The starting design is a 113-residue nanobody modelled against a bacterial VapC family toxin, from a type II toxin-antitoxin system.

Target sequence: MIIDTSAIVAIVKGEPDAEALLVTMRDAESLRMPTPNALELSIVLGPGRLDRLMDLLQQLGIRLIDFTHQHLLVAQHAHATYGRGSGSKAKLDFGDCMVYALAKVLDEPLLFKGDDFAHTDITPAR

Starting nanobody: QVQLQESGGGLVQPGGSLRLSCAASGTDFGLLIMGWYRQAPGKERELVASIVSGAFTNYAESVEGRFTISRDNVKNTLYLQMNSLKPEDTAMYYCRDMWSGSWGQGTQVTVSS

Structure prediction before any mutation:
């Protein structure tokens, strides 16, 4: 299962669906996130809590996966197909394209919050 | 398996303070995602405050600025400091490990003159 930054932000901020996200993550065989998306999390949540964020990811069992050249090629096609200016309703941003790429390469479902991936070919985890 | 025991509830006058405690025990002391919930008579159980990784705190709008969630990692105890209490805060208060889904048995808080 690939974890988008939106899922972790929802948990950290105690949003109403945080419990459902936690249950889905607990029941999964594996949890993975691309390294650039872990950087995105640290930026969104603020640099003064980096050690706590990294502890959270480790204790949840989220494996950080290096972003490779293969992932780049997939992310570039994802942006062309689903990005802003593509005509798609998905309108994937910079971070979305990278997590999309890992999910496609590994052929795994993506855990996310909101509409970011609803109009893509990604399998939602929930 | 996590076991949770709340304490510190009671009767208090409006404007008063209480400190709730939740002692955690069991095989997993890395209680990562903890919350305080409350249930008033005839209402659904609601999240009052949460703490993630001992650092990221969140509060319901109705208690923000009056309640403080904290955790003592040495004692493995979760706290809820409740100040400026109002009659609307009257409820059964529950500690939860949100990762395992385990609940405490609850402690009653009653705010009345």
């Amino acid at each position: 299962m690939i974890i988008d930054t939106s899922a972790i932000v929802a948990i950290v901020k105690g949003e109403p669906d945080a419990e459902a996200l936690l249950v889905t993550m607990r029941d999964a065989e594996s949890l993975r996130m691309p390294t650039p998306n872990a950087l995105e999390l640290s930026i969104v949540l603020g640099p003064g809590r980096l050690d706590r964020l990294m502890d959270l990811l480790q204790q949840l069992g989220i494996r950080l996966i290096d972003f490779t050249h293969q992932h780049l090629l997939v992310a570039q096609h994802a942006h062309a197909t689903y990005g802003r200016g593509s005509g798609s309703k998905a309108k994937l941003d910079f971070g979305d394209c990278m997590v999309y790429a890992l999910a496609k390469v590994l052929d795994e479902p993506l855990l996310f919050k909101g509409d970011d991936f609803a109009h893509t070919d990604i399998t939602p985890a929930r | 398996q996590v076991q949770l025991q709340e304490s510190g509830g009671g009767l208090v006058q409006p404007g008063g303070s209480l400190r709730l405690s939740c002692a955690a025990s069991g095989t997993d002391f890395g209680l990562l995602i903890m919350g305080w919930y409350r249930q008033a008579p005839g209402k659904e159980r609601e999240l009052v405050a949460s703490i993630v990784s001992g650092a990221f705190t969140n509060y319901a709008e109705s208690v923000e600025g009056r309640f403080t969630i904290s955790r003592d990692n040495v004692k493995n105890t979760l706290y809820l400091q409740m100040n400026s209490l109002k009659p609307e805060d009257t409820a059964m208060y529950y500690c939860r490990d949100m990762w395992s889904g385990s609940w405490g048995q609850g402690t009653q808080v009653t705010v009345s003159s």

Residues are numbered sequentially along each chain, not by an antibody scheme. Every structure and every verdict on binding here is computed, not measured.

The nanobody sits on a mostly helical surface. In CDR1, L32 touches target Q59 and I33 touches target L22. CDR2 places V52, S53, A55, F56 and N58 against the target's V12, K13 and the stretch from R49 to L56. In CDR3, W99 lies across target L22, M25, R26 and L60, while R96 and framework Y37 both engage target E19. Each variant is built on the working design, the best one so far.

## Variant 1: S53Y

Binder S53, in CDR2, hydrogen-bonds to the backbone of target R52. Replacing it with tyrosine is expected to reduce affinity sharply, and the starting design stays. No reliable binding arrangement emerges, so there are no new contacts to read. A ring may simply be too large for a spot so near the target's main chain.

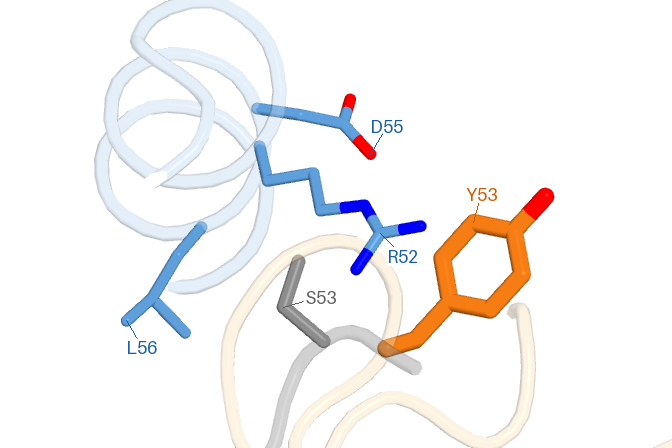
S53Y beside target R52, D55 and L56, with the old side chain in gray, the new one in orange and target residues in blue. Dashes in these pictures mark polar contacts in a single prediction; the discussion ignores those that don't recur across predictions.

## Variant 2: L32R

L32 in CDR1 rests against target Q59. With arginine here, predicted affinity is lower, and the leucine is retained. The arginine still reaches Q59 but finds no salt bridge. With target L56 and L60 nearby, a charge probably suits this spot less well than a hydrocarbon.

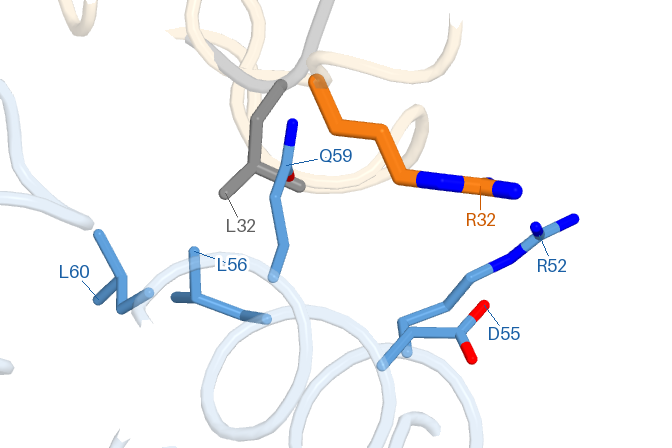
L32R with target R52, D55, L56, Q59 and L60.

## Variant 3: G30E

G30, also in CDR1, has no consistent contact with the target. Glutamate is predicted to be tolerated, without a gain that would carry it forward. It only grazes target Q59, which suggests a position at the fringe of the interface.

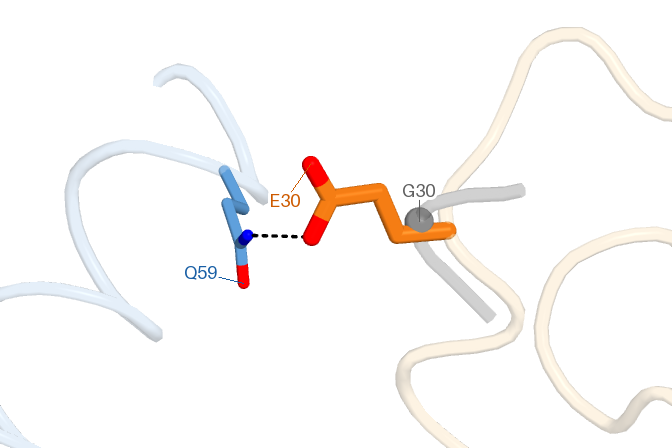
G30E near target Q59.

## Variant 4: A55W

The methyl group of A55 in CDR2 sits against target R52. Predicted affinity decreases when it becomes tryptophan, so alanine stays. The ring also contacts R52, but binder S53 trades its bond to the R52 backbone for contacts with target L56 and Q59, and binder V52 leaves target V12. The added bulk seems to lever the loop out of place.

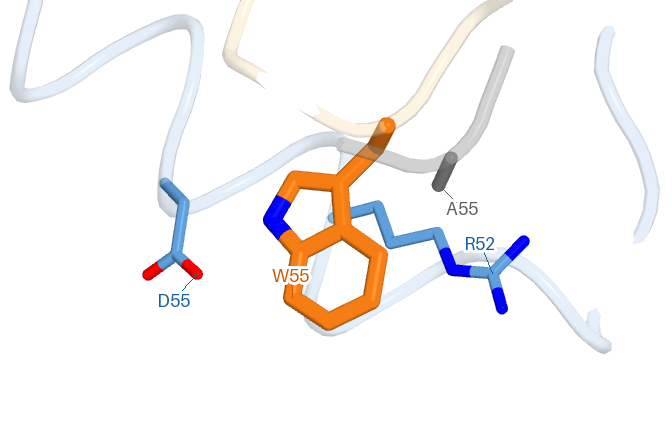
A55W with target R52 and D55.

## Variant 5: S53R

Arginine now replaces the binder serine that bonds to the backbone of target R52. Predicted affinity is essentially unchanged, and the working design stays as it is. The nanobody docks differently, however, with the arginine against target L22. This tie therefore does not show that arginine fits the serine's original site.

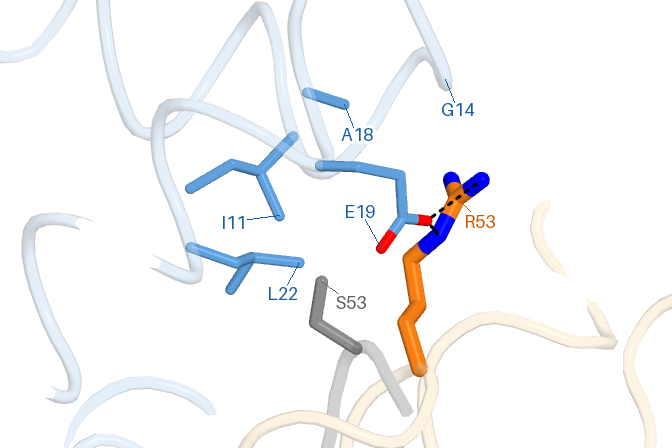
S53R with target I11, G14, A18, E19 and L22, the old binder laid onto the new pose.

## Variant 6: S53V and A55Q

Both binder residues face target R52, S53 bonding to its backbone and A55 leaning on it. Together the replacements are predicted to be damaging, and neither is kept. The valine contacts target R52 and L56, and the glutamine target R49 and R52. Valine lacks serine's hydroxyl and glutamine needs more room than alanine, so either could be responsible.

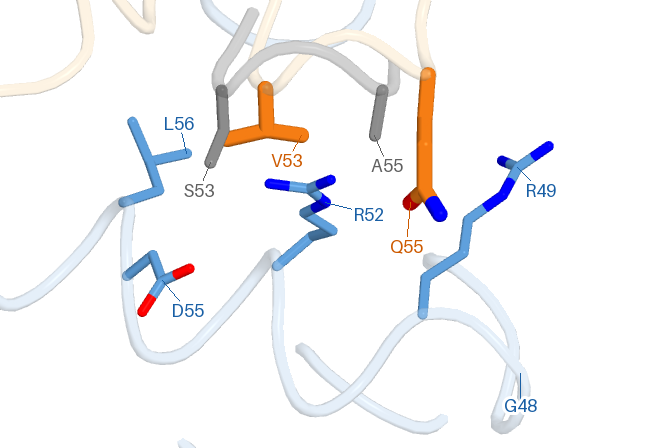
S53V and A55Q with target G48, R49, R52, D55 and L56.

## Variant 7: F56S and S100N

Binder F56 nestles among target V12, R49, R52 and L53, while S100 in CDR3 bonds to target R26 through its own backbone. Predicted affinity is far lower for this pair, which is dropped. The model cannot settle on a pose. Losing a well-surrounded aromatic ring is the likelier cause, since asparagine can make the same backbone bond as serine, but the two effects are not separated.

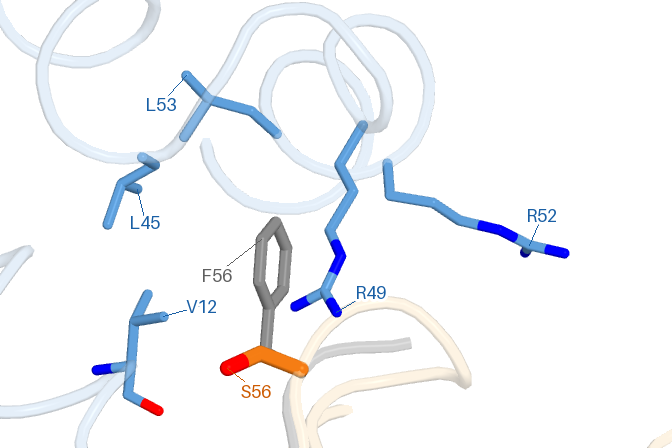
F56S with target V12, L45, R49, R52 and L53, the variant laid onto the earlier design's pose.

## Variant 8: F29S

F29 in CDR1 makes no lasting contact with the target. Serine here is expected to enhance affinity, and F29S joins the working design. The serine has no steady partner either, and the new proximity of binder R71 to target R52 pairs two positive charges. The contacts do not explain the gain, though a change in the shape of CDR1 might.

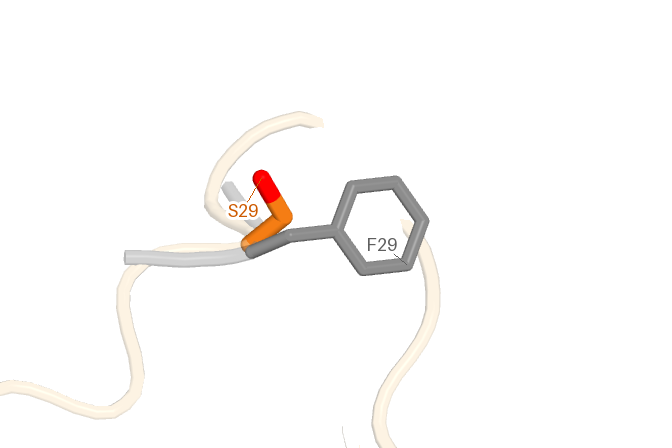
F29S, with no target residue close enough to be drawn.

## Variant 9: A55V

In the new working design, A55 touches target R52 and its backbone hydrogen-bonds to target R49. Valine lowers predicted affinity and is not adopted. The nanobody takes a different pose, with the valine against target E19, L22 and V23. As with tryptophan, the original site appears short of room for anything larger than alanine.

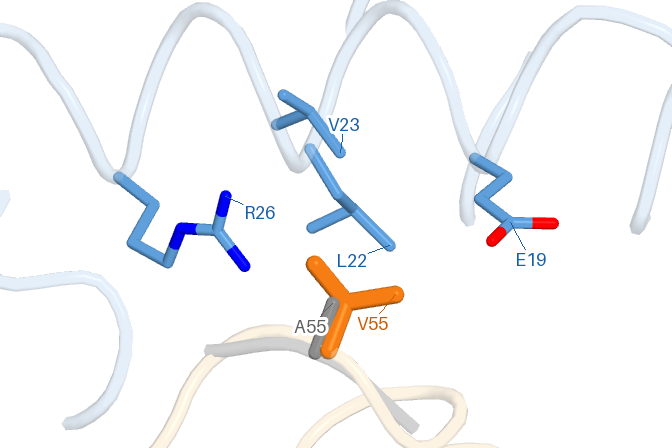
A55V with target E19, L22, V23 and R26, the old binder laid onto the new pose.

## Variant 10: S53Q

Binder S53 now lies against target R52 and hydrogen-bonds to it through both its side chain and its backbone. Glutamine is expected to reduce affinity, so serine remains. The bond from the binder's backbone survives, but the longer side chain contacts target L56 and no longer bonds to the R52 backbone. Polarity alone seems insufficient without serine's short reach.

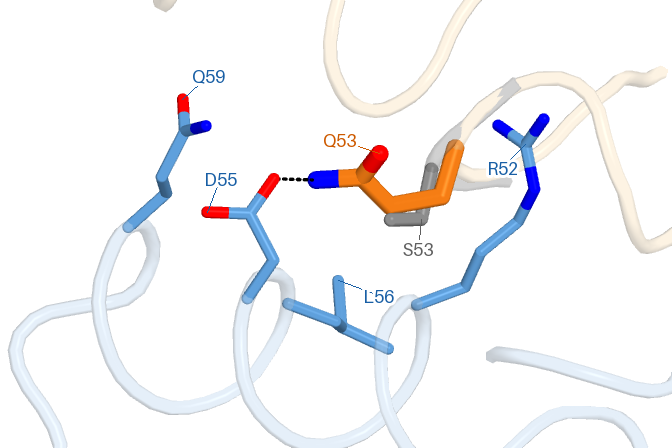
S53Q with target R52, D55, L56 and Q59.

## Variant 11: F56W

Tryptophan replaces the binder phenylalanine held among target V12, R49, R52 and L53. Predicted affinity increases, and the working design now carries F29S and F56W. The new ring keeps those neighbours and also reaches target L45. It probably fills more of a pocket lined by hydrophobic side chains and the aliphatic stems of the arginines.

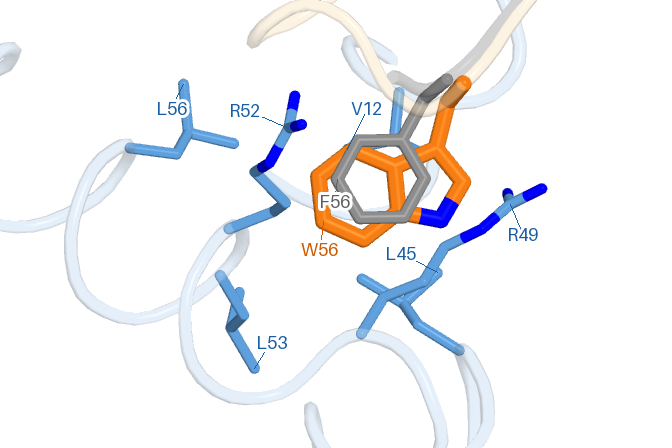
F56W with target V12, L45, R49, R52, L53 and L56.

## Variant 12: V52L

Binder V52 fits against target V12 and L56. Leucine, just one carbon larger, is predicted to be severely damaging and is discarded. It extends to target I11, but binder S53 loses its bond to the target R52 backbone, binder A55 its bond to target R49, and binder L32 its contact with target L56. An already snug site is apparently overfilled at the neighbours' expense.

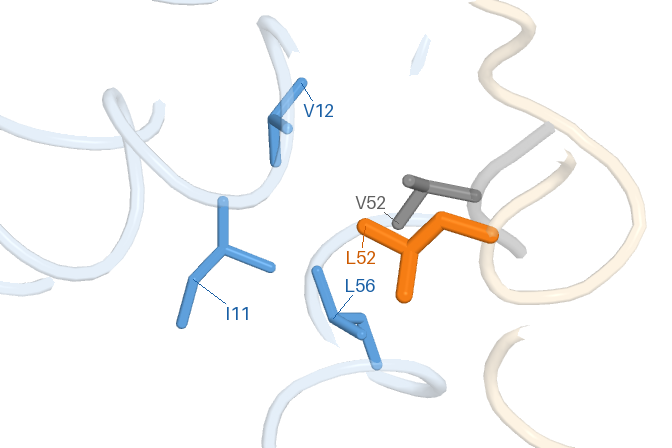
V52L with target I11, V12 and L56.

## Variant 13: I33F

I33 in CDR1 contacts target L22 and L56. With phenylalanine, predicted affinity decreases steeply, and isoleucine is kept. The ring adds target I11 and L60, but the pose shifts. Binder S53 loses its bond to the target R52 backbone, W56 parts from target L45, and L32 from target L60. The ring likely acts as a wedge.

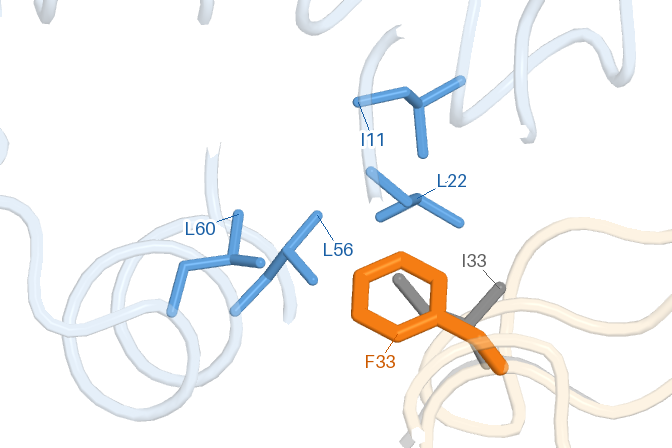
I33F with target I11, L22, L56 and L60.

## Variant 14: S50N

S50 in CDR2 only brushes target G14. Asparagine leaves predicted affinity about level and is not carried forward. It makes the same faint contact, while binder L32 exchanges target L56 and L60 for D55 and binder S53 settles against target R52. These rearrangements seem to have little net effect.

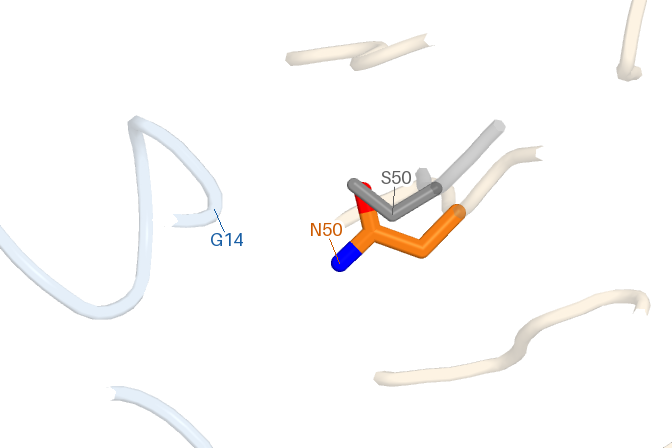
S50N near target G14.

## Variant 15: S100W

The backbone of binder S100 hydrogen-bonds to target R26. Tryptophan is predicted to be tolerated but no better, so the working design is unchanged. The bond persists and the ring finds no partner, as one would expect if the side chain contributes little here.

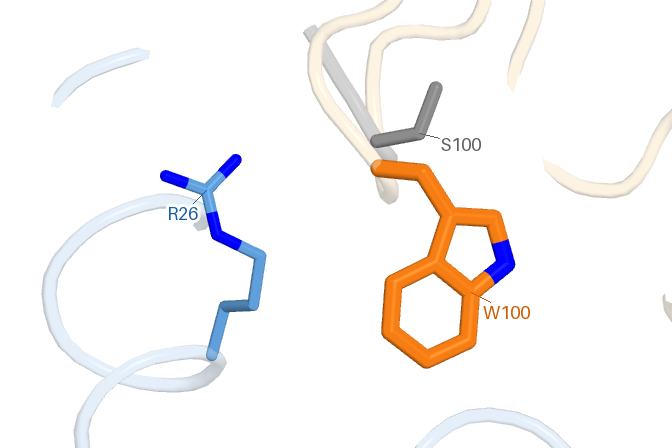
S100W beside target R26.

## Variant 16: L32I and S100I

Binder L32 contacts target L56, Q59 and L60, and S100 has its backbone bond to target R26. This pair is predicted to be advantageous, and both replacements enter the working design. I32 lies against target D55, L56 and Q59, I100 only skims target R26, and binder S53 gains contact with target R52. A better fit of the branched isoleucine against the helix is plausible, but neither replacement is tested alone.

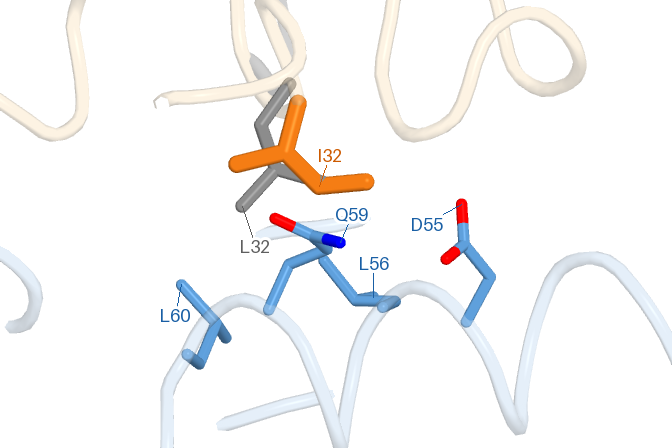
L32I with target D55, L56, Q59 and L60.

## Variant 17: S53K

Lysine replaces binder S53, which rests on target R52 and bonds to it through side chain and backbone. Predicted affinity is lower, and serine stays. The lysine stretches along target D55, L56 and Q59 and hydrogen-bonds to Q59, but gives up the bond to the R52 backbone. Binder I32 loses target D55 and L56, and W56 loses target L45. The new contacts seem to displace more useful ones.

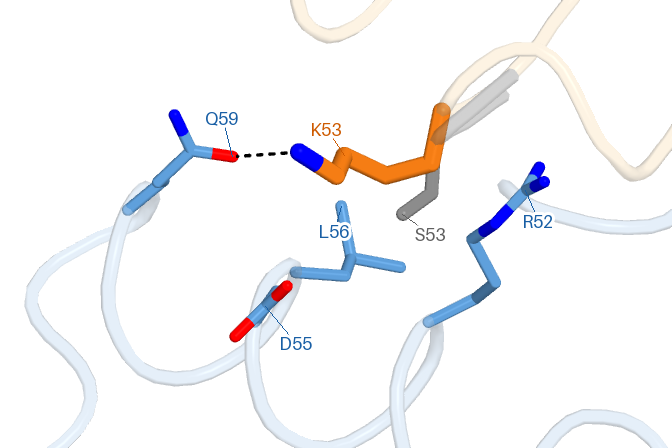
S53K with target R52, D55, L56 and Q59.

## Variant 18: I32T and S53F

Binder I32 covers target D55, L56 and Q59, next to where S53 holds target R52. The two replacements are expected to reduce affinity greatly and are rejected. T32 retains only Q59, and F53 leaves R52 for D55 and Q59. Binder V52 also loses target V12, and W56 loses target L45. The result echoes the earlier tyrosine at position 53, although the smaller, more polar threonine may share the blame.

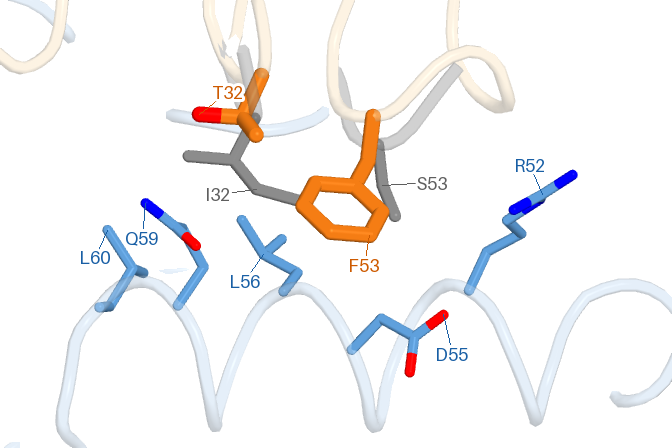
I32T and S53F with target R52, D55, L56, Q59 and L60.

## What this target wants

The best design overall is variant 16, carrying F29S, L32I, F56W and S100I. Its interface is confidently modelled, and its predicted affinity is far higher than that of the start.

Final sequence: QVQLQESGGGLVQPGGSLRLSCAASGTDSGLIIMGWYRQAPGKERELVASIVSGAWTNYAESVEGRFTISRDNVKNTLYLQMNSLKPEDTAMYYCRDMWIGSWGQGTQVTVSS

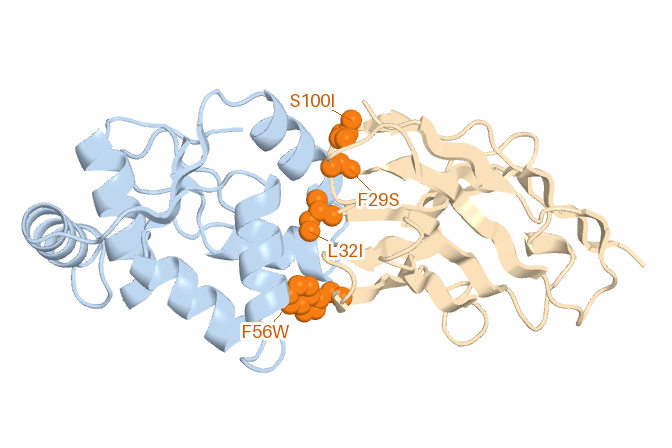
The final complex, with the target in pale blue, the binder in pale orange and the side chains that differ from the start as orange spheres.

The predictions favor a large aromatic at binder position 56, where tryptophan spans target V12, L45, R49, R52 and L53. Nearby they favor compact residues: valine at 52, alanine at 55, and serine at 53 to bond with the backbone of target R52. In CDR1 they favor isoleucine at 33, an uncharged aliphatic side chain at 32, and serine over phenylalanine at 29, for reasons the contacts leave open.

Other modelled anchors are never varied. Binder W99 covers target L22, M25, R26 and L60, R96 forms a salt bridge with target E19, Y37 hydrogen-bonds to that same glutamate, and N58 bonds to the backbone of target V12. Binder positions 30, 50 and 100 look more forgiving.

The main thing the predictions disfavor is added bulk at binder positions 33, 52, 53 and 55. A larger side chain there may touch more of the target, but it tends to move the nanobody or break its close hydrogen bond to the backbone of target R52.